Q: The target is an RNase A-like domain-containing protein from Streptomyces.

Target sequence: MTAGNAFPGVAHTLDEHVGISDARAIELAGRKSSGRNSVFVDHSTAQQVADYAVAFNKTRIKNWLRGSQQQLPFSGRFGANTSLGNTFYADGTRVATGNGYFIQLTRAKGHPGGFYISTLYPK

Starting nanobody sequence: EVQLVESGGGLVQPGGSLRLSCAASGRIDSISVLGWYRQAPGKGRELVAGILIVLDSTGYADSVKGRFTISRDNAKNTLYLQMNSLRPEDTAVYYCAFHKVSLLYWRPSGPDYWGQGTLVTVSS

Modelled complex:
């Protein structure tokens, strides 16, 4: 799955954080209250971070699934001190990220495994 | 590749129980989902239950929650569906299925591999 367009309007991470142009990222930064939008260097990096985040944090995620909280946000690091992507600001500034990531899981009835990744970005 | 063989379907009266089995072979990565789908006459296939292997976490369709239980025997590489309190609307061909699911694309686009299916008929 190399195209990065699984479904229009349903892949928030793909729409905002993976495989988009600098101009699109700057536009998104201007629409967000934070004033910024970060983007992974490529799809392969984003996929590796997603897989790693779930596998490495399985105890935390299992504990969350036993509870009732609808969403699980957390941060972590991936790899050595290597930039995972860039943060874009509304004024056009681009700053390389470190090796940090932010991820949010959301419960979903009817999804295999009981949840999906609702947000993932480098930071 | 993954091969999936279902068994355990049959005719059962309303209120009865059945246990479906799915023997899986081939490489199954920990970031994979094994699941059961069903297809009633004249309808599309729908997810019944799934297990994300890395977490041993389960998800169920609302229509079966509390009545059906999905489980997995790691030693035998076998997936089970215990179906209790069966109703006529549960009548369908049940399929075991395997997802090579990218976590970025954790939206069901459909499984990558399917078994041949096993018929469950709930009727007096």
């Amino acid at each position: 799955m190399t195209a990065g367009n699984a479904f229009p309007g349903v892949a928030h991470t793909l729409d905002e954080h993976v495989g988009i142009s600098d101009a699109r990222a700057i536009e998104l930064a201007g629409r967000k209250s934070s004033g910024r939008n970060s983007v992974f260097v490529d799809h392969s990096t984003a996929q590796q971070v997603a897989d790693y985040a779930v596998a490495f944090n399985k105890t935390r995620i299992k504990n969350w699934l036993r509870g009732s909280q609808q969403q699980l946000p957390f941060s972590g690091r991936f790899g050595a001190n290597t930039s995972l992507g860039n943060t874009f600001y509304a004024d056009g500034t681009r700053v390389a990220t470190g090796n940090g990531y932010f991820i949010q899981l959301t419960r979903a009835k009817g999804h295999p495994g009981g949840f999906y990744i609702s947000t993932l970005y480098p930071k | 590749e993954v091969q999936l063989v279902e068994s355990g379907g049959g005719l059962v009266q309303p209120g009865g129980s059945l246990r479906l089995s799915c023997a899986a072979s081939g490489r199954i990565d920990s970031i994979s989902v094994l699941g059961w789908y069903r297809q009633a006459p004249g309808k599309g296939r729908e997810l019944v239950a799934g297990i994300l292997i890395v977490l041993d976490s389960t998800g169920y369709a609302d229509s079966v929650k509390g009545r059906f239980t999905i489980s997995r025997d790691n030693a035998k590489n076998t997936l089970y569906l215990q179906m209790n309190s069966l109703r006529p609307e549960d009548t369908a061909v049940y399929y075991c299925a395997f997802h090579k699911v990218s976590l970025l694309y954790w939206r069901p686009s459909g499984p990558d591999y399917w078994g041949q299916g096993t018929l469950v008929t709930v009727s007096s």

A: All structures and binding changes described here are computed predictions, unconfirmed by measurement.

Q: What does Trp106→Phe/Pro108→Val/Asp112→Glu do in the binder's CDR3?

A: Trp106 rests against target Tyr116, while Pro108 and Asp112 have no lasting contacts. The variant ranks far better and becomes the reference. The smaller Phe106 ring keeps target Tyr116 and adds Phe7, His111 and Pro112. Val108 grazes target Ala3 and Gly4, while the longer Glu112 lies against target Thr2 and Ala3, hydrogen-bonding to the latter's backbone. Better aromatic fit and a hold on the target's N-terminus probably help, though their shares cannot be separated.

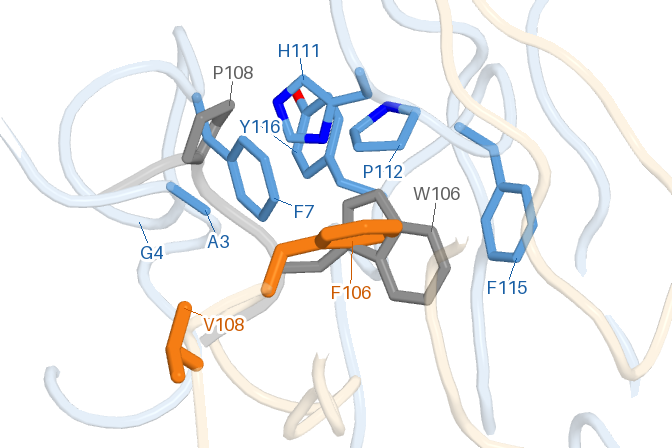
Trp106→Phe/Pro108→Val, with old side chains gray and new ones orange, near target Ala3, Phe7, His111 and Tyr116 in blue. The close-ups each come from a single predicted structure, whose polar contacts are dashed; a bond that most other predictions lack is treated as absent in the text.

Q: What about Leu55→Val/Val101→Tyr?

A: Leu55 in CDR2 sits among target Val54, Lys58, Ile61 and Phe115, and Val101 in CDR3 has no regular partner. This pair ranks worse and is dropped. The shorter Val55 trades target Val54 for Lys62, and Tyr101 only brushes target Asp51. Binder Ser57 loses its packing against target Gly113, and binder Lys65 approaches the like-charged target Lys109. These indirect changes may matter more than either new side chain.

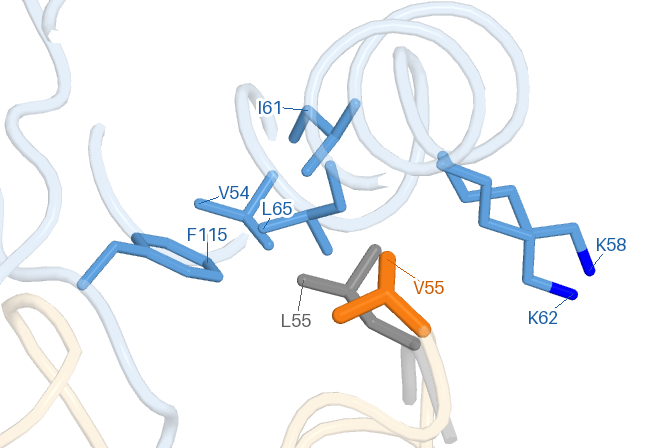
Leu55→Val beside target Val54, Lys58, Ile61, Lys62 and Phe115.

Q: How does Ser57→Gln/Leu103→Lys fare?

A: Ser57 in CDR2 hydrogen-bonds to the backbone of target Gly113. Leu103 in CDR3 contacts target Val54, and its backbone bonds to target Asp51. The calculation strongly disfavors the variant. The binder shifts, both bonds disappear, and Lys103 merely skims target Gln47. Glutamine may be too long for serine's close approach, and a charged lysine probably replaces nonpolar leucine poorly.

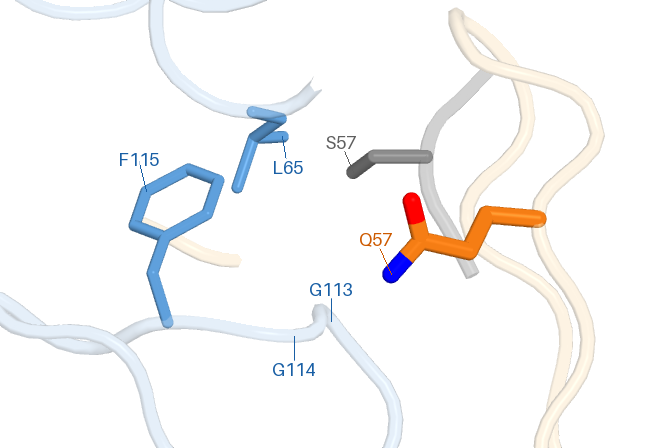
Ser57→Gln near target Leu65, Gly113 and Gly114.

Q: And Leu52→Ile/Thr58→Ile, both in CDR2?

A: Leu52 leans on target Phe115, and Thr58 lightly touches the target loop from Pro112 to Gly114. This variant ranks far worse, with no reliable placement on the target. Isoleucine branches nearer the backbone than leucine and might fit the target's ring less well, but losing threonine's hydroxyl could also matter.

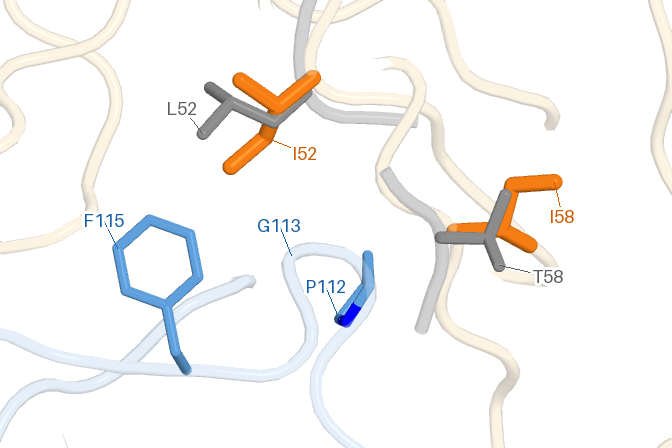
Leu52→Ile/Thr58→Ile with target Pro112, Gly113 and Phe115.

Q: What happens with Ile51→Tyr/Ser57→Asn/Gly59→Asp?

A: All three CDR2 residues face one target loop: Ile51 grazes its Pro112, Ser57 bonds to its Gly113, and Gly59 shares a backbone hydrogen bond with its Pro112. The combination is heavily disfavored. In a shifted pose, Tyr51 gains nothing and Asn57 keeps serine's bond, but Asp59 loses glycine's and meets target Gly114 instead. A side chain at binder position 59 may hold the two backbones apart.

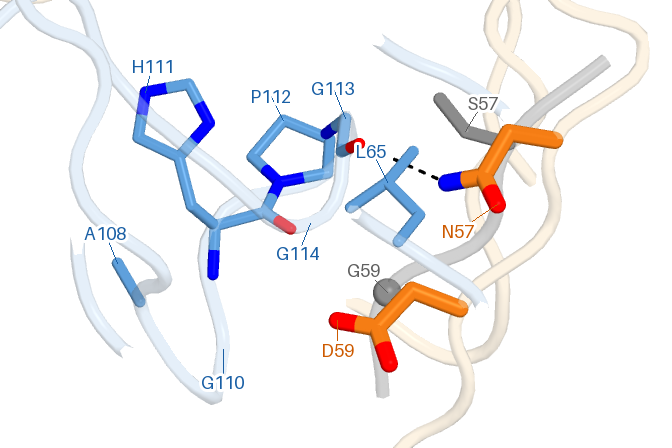
Ser57→Asn/Gly59→Asp near target Leu65, Pro112, Gly113 and Gly114.

Q: Where does Ile31→Tyr/Gly50→Leu/Leu103→Arg rank?

A: Ile31 in CDR1 touches target Asp51, Gly50 in CDR2 skims target Pro112, and Leu103 meets target Asp51 and Val54. The variant ranks far below the reference and yields no trustworthy pose. Every replacement is larger, and arginine brings charge to a nonpolar contact, so crowding or charge burial is plausible.

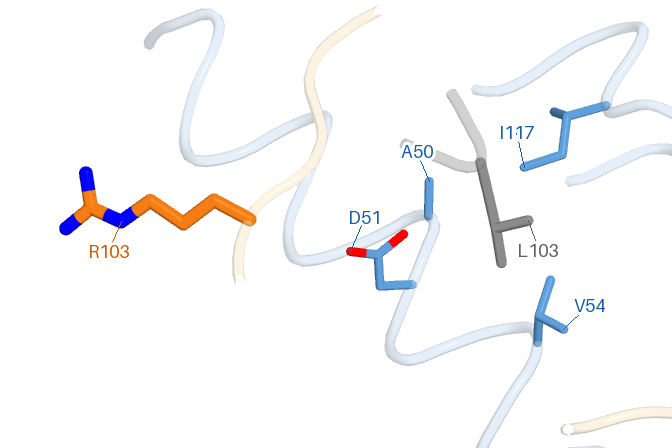
Leu103→Arg, overlaid on the reference pose, with target Ala50, Asp51, Val54 and Ile117.

Q: What comes of Val33→Phe/Leu55→Asn/Ser57→Gln?

A: Val33 in CDR1 rests on target Pro112, Leu55 fills the patch around target Ile61 and Phe115, and Ser57 bonds to target Gly113. The calculation disfavors this set by a wide margin and cannot place the binder confidently. Polar asparagine probably suits the greasy patch poorly, while the other two replacements may crowd the target loop.

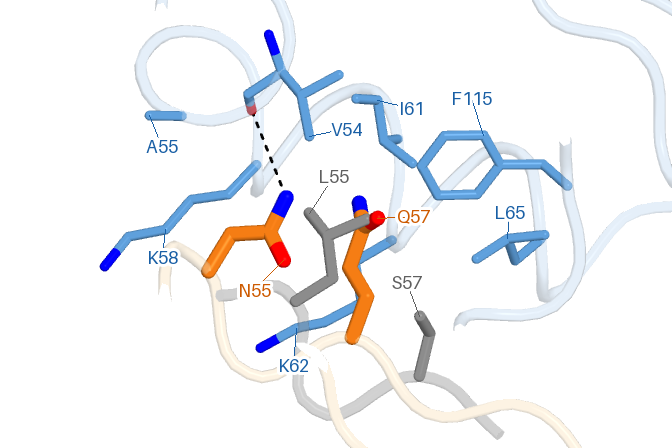
Leu55→Asn/Ser57→Gln near target Val54, Lys58, Ile61 and Phe115.

Q: How about Gly59→Leu/Val101→Ile/Tyr105→Asn?

A: Gly59 bonds to the backbone of target Pro112, and Val101 has no stable contact. Tyr105 in CDR3 lies against target Leu14 and His43, hydrogen-bonding to the histidine. The result ranks far worse, and its pose is too uncertain to read. Bulk in place of glycine and the loss of tyrosine's packing are both possible causes.

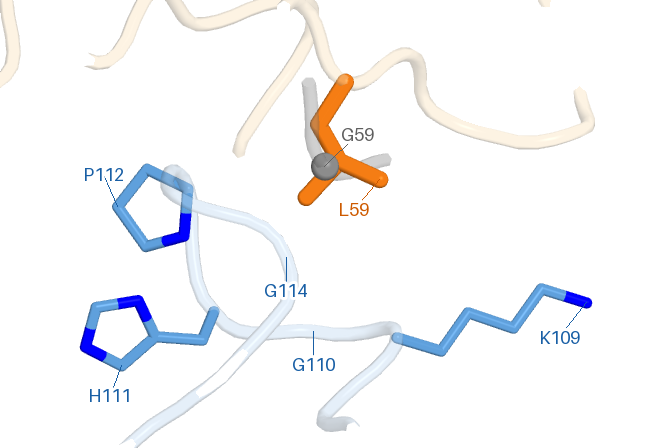
Gly59→Leu beside target Gly110, His111, Pro112 and Gly114.

Q: What is predicted for Leu104→Arg/Phe106→His?

A: In CDR3, Leu104 lies along the target helix at Ala46, Gln47 and Ala50, while Phe106 nestles among target Phe7, His111, Pro112 and Tyr116. The pair is strongly disfavored, and no dependable complex emerges. Both mutations put polar groups against largely nonpolar surfaces, where shedding water is likely to be costly.

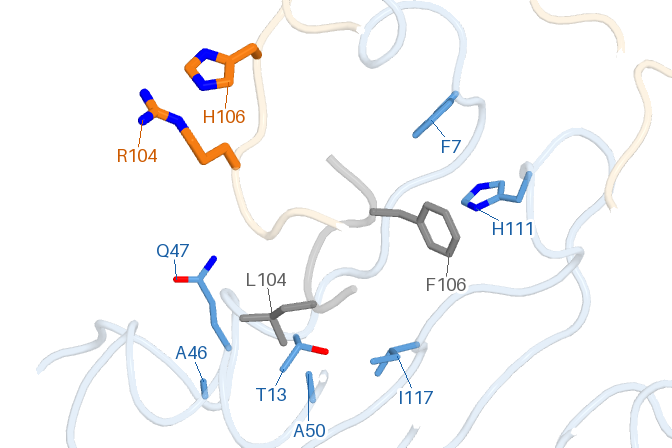
Leu104→Arg/Phe106→His, overlaid on the reference pose, with target Phe7, Ala46, Gln47, Ala50 and His111.

Q: And Leu103→Met/Leu104→Ile/Tyr105→Leu?

A: This CDR3 stretch follows the target helix from His43 to Val54 and also reaches target Leu14. The variant ranks much worse. The binder repositions: Met103 grazes target Gln47, Ile104 moves to target Phe7, Leu105 meets target Ile117, and Phe106 takes over part of the helix. Hydrophobicity alone seems insufficient, since side-chain shape probably sets how the loop seats.

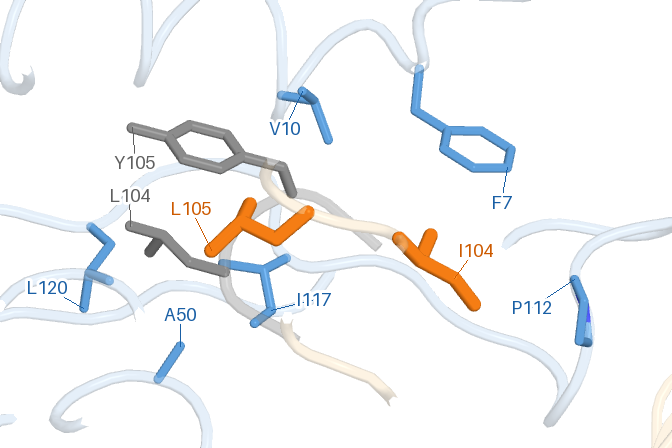
Leu104→Ile/Tyr105→Leu, with the reference binder overlaid on the new pose, near target Phe7, Val10 and Ile117.

Q: How does Leu55→Val/Thr58→Glu/Tyr105→Glu compare?

A: Leu55 contacts target Val54, Lys58, Ile61 and Phe115, Thr58 brushes the loop around target Gly113, and Tyr105 meets target Leu14 and His43. The calculation favors this variant, which becomes the reference. Val55 keeps all of leucine's partners except target Val54, and Glu58 remains peripheral. Glu105 retains target Leu14 and gains a backbone-to-backbone bond with target Val10, while the binder's framework Leu47 adds target Gly110 and His111. Since Val55 also appears in a variant that ranks worse, the gain may come from the glutamates or the overall seating.

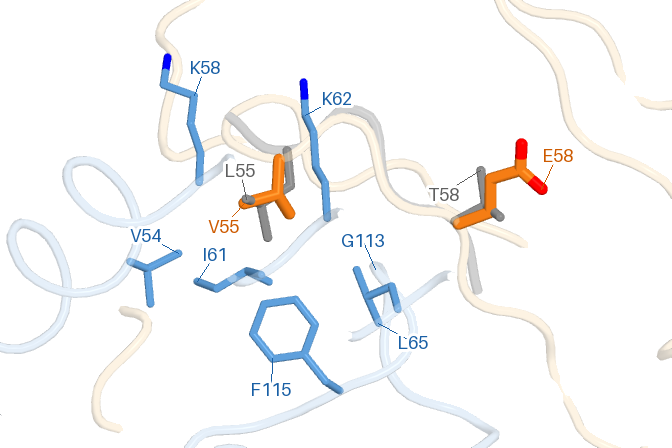
Leu55→Val/Thr58→Glu near target Lys58, Ile61, Gly113 and Phe115.

Q: What does Ser57→Thr/Leu104→Phe/Phe106→Ile do?

A: Ser57 bonds to target Gly113. Leu104 now sits among target Thr13, Leu14, His43, Ala46 and Gln47, and Phe106 against target Phe7, His111 and Pro112. The variant ranks far worse and has no convincing pose. A ring may overfill leucine's pocket, isoleucine lacks phenylalanine's flat face, and threonine's extra methyl could crowd the target backbone.

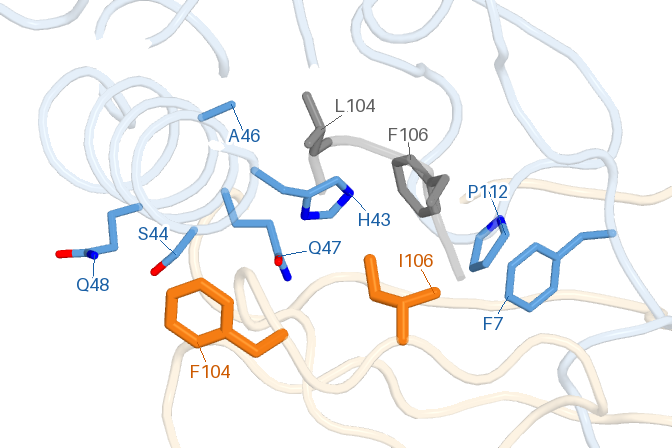
Leu104→Phe/Phe106→Ile, overlaid on the reference pose, with target Phe7, His43, Ala46, Gln47 and Pro112.

Q: What about Ser30→Asp/Ser32→Gly/Val101→Tyr?

A: Neither the CDR1 serines nor Val101 touch the target consistently. The set is strongly disfavored. Tyr101 reaches target Gln47, but the binder's framework residues Tyr37, Arg45 and Leu47 lose target Ala6, Met1 and Gly110, respectively. The effect looks indirect, perhaps through a change in CDR1's shape.

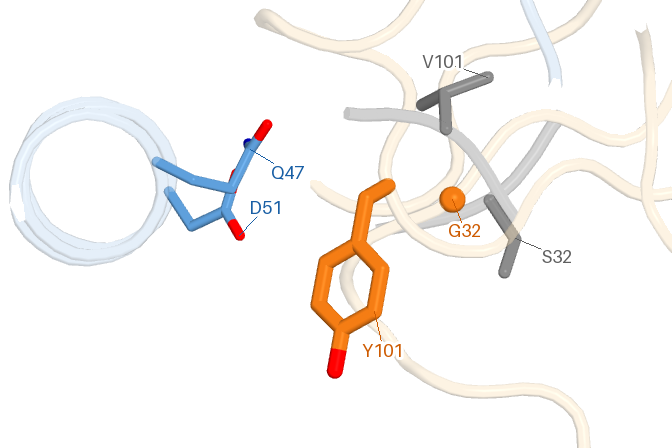
Ser32→Gly/Val101→Tyr with target Gln47 and Asp51.

Q: How does Leu52→Phe/Gly59→Asn turn out?

A: Leu52 rests on target Phe115, and Gly59 now skims target His111, Gly113 and Gly114. This pair ranks much worse. Phe52 adds target Gly113, and Asn59 bonds to the backbone of target His111, yet binder Tyr37, Leu47 and Ser57 each lose packing. The larger side chains seem to make their contacts at the expense of the surrounding fit.

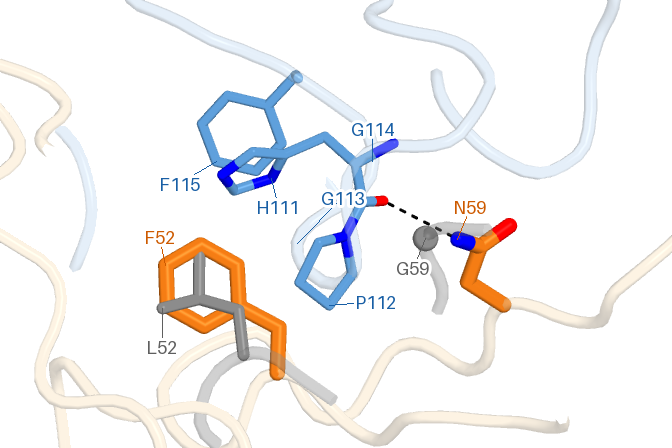
Leu52→Phe/Gly59→Asn beside target His111 through Phe115.

Q: And Leu103→Tyr/Leu104→Ser?

A: Leu103 meets target Asp51 and Val54, and Leu104 occupies the pocket by target Leu14 and Ala46. The calculation heavily disfavors the variant, leaving its placement unresolved. Serine probably underfills the pocket, while tyrosine may be too bulky against the helix.

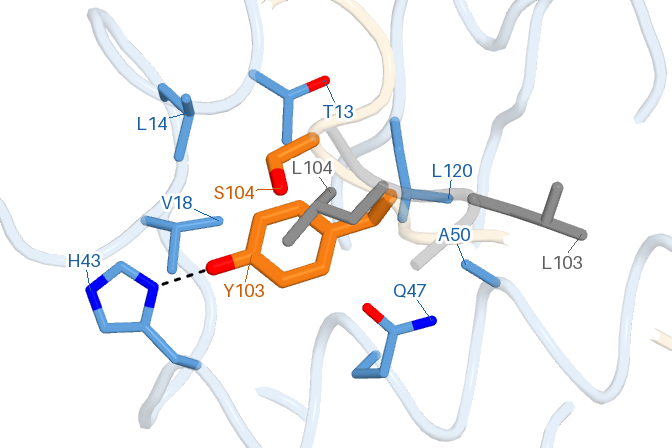
Leu103→Tyr/Leu104→Ser near target Thr13, Leu14, His43, Gln47 and Ala50.

Q: What happens with Ser32→Gly/Val101→Tyr, leaving binder Ser30 alone?

A: Both original residues lack a lasting target contact. The variant ranks far worse. Tyr101 touches and hydrogen-bonds to target His111, but the framework again loses target Ala6, Met1 and Gly110. That loss therefore does not require Ser30→Asp. Glycine may loosen CDR1, although this pair does not separate its effect from tyrosine's.

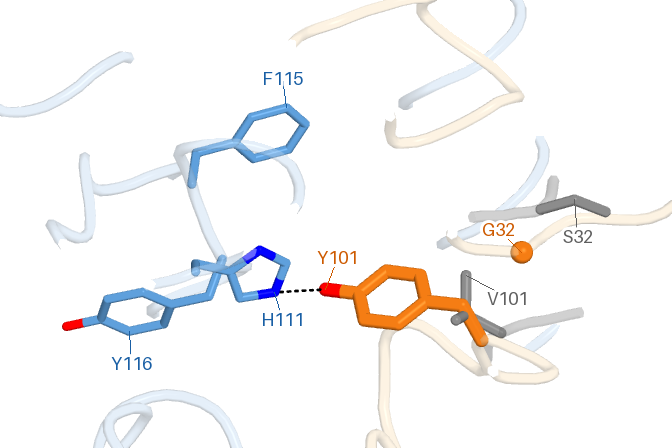
Ser32→Gly/Val101→Tyr with target His111, Phe115 and Tyr116.

Q: Where does Val33→Leu/Val55→Ile/Gly59→Glu land?

A: Val33 touches target Pro112, Val55 meets target Lys58, Ile61 and Phe115, and Gly59 lies lightly against the loop around target Gly113. The combination is disfavored by a large margin. Leu33 loses the proline, Ile55 swaps target Ile61 for Val54, and Glu59 meets target Gly114. The same framework contacts vanish, suggesting that added bulk beside this loop unseats the binder.

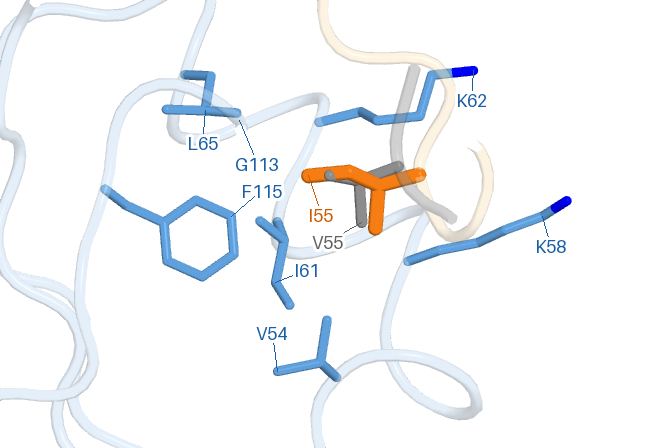
Val55→Ile among target Val54, Lys58, Ile61 and Phe115.

Q: What is predicted for Val101→Tyr/Pro111→Glu?

A: Neither CDR3 residue has a regular partner on the target. The variant ranks better and becomes the reference. Tyr101 settles against target Phe7 and Pro112, both good partners for a ring, while Glu111 makes no lasting contact. Binder Leu47 also gains target Phe7, and binder Phe106 bonds to that residue's backbone, though binder Glu105 loses its bond to target Val10. Tyr101 lies elsewhere in the disfavored variants, so its value seems to depend on context. Removing the rigid proline may let CDR3 position it here.

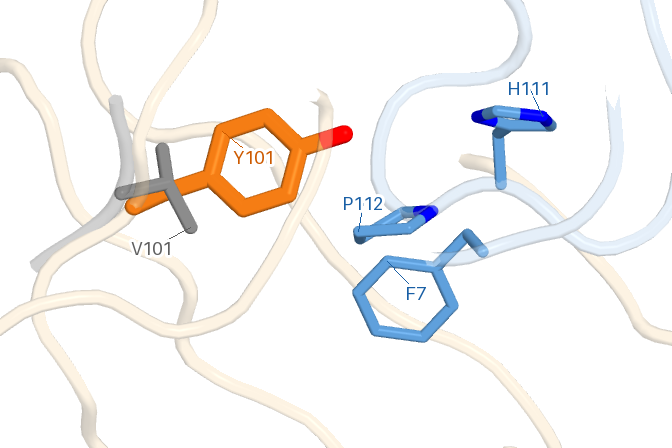
Val101→Tyr beside target Phe7, His111 and Pro112.

Q: Which design ranks best overall?

A: The current reference, which carries Leu55→Val/Thr58→Glu/Val101→Tyr/Tyr105→Glu/Trp106→Phe/Pro108→Val/Pro111→Glu/Asp112→Glu. It ranks far better than the start, and its interface is predicted with confidence.

Final sequence: EVQLVESGGGLVQPGGSLRLSCAASGRIDSISVLGWYRQAPGKGRELVAGILIVVDSEGYADSVKGRFTISRDNAKNTLYLQMNSLRPEDTAVYYCAFHKYSLLEFRVSGEEYWGQGTLVTVSS

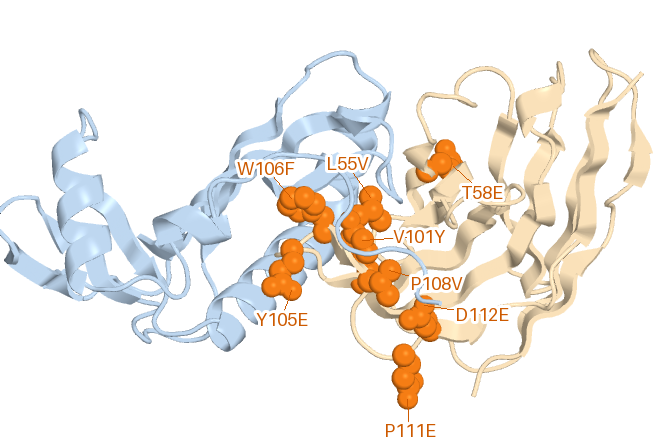
The final complex, with the target pale blue, the binder pale orange and side chains that differ from the start as orange spheres.

Q: What does this target want from a binder?

A: The predictions favor a closely fitted, mostly nonpolar core. In CDR3, that means leucines at 103 and 104 against the target helix, and rings at 101 and 106 around target Phe7 and Pro112, with Tyr101 favored only alongside Pro111→Glu. Modest aliphatic side chains complete the core: binder Val33 on target Pro112, and binder Leu52 and Val55 on target Phe115.

Beside the target loop from Gly110 to Gly114, the favored designs keep the binder's small Ser57 and Gly59 and its framework Leu47. Acidic residues suit the edges of the final model: binder Glu105 and Glu112 hydrogen-bond to target His43 and Ala3, and binder Asp56 and Asp62 form salt bridges with target Lys62 and Lys109.

The calculation disfavors variants that enlarge binder positions 33, 57 or 59, replace Leu52, Leu103, Leu104 or Phe106, or put glycine at 32. Because the mutations come in groups, these are patterns across variants, and the predicted effect of any one alone remains uncertain.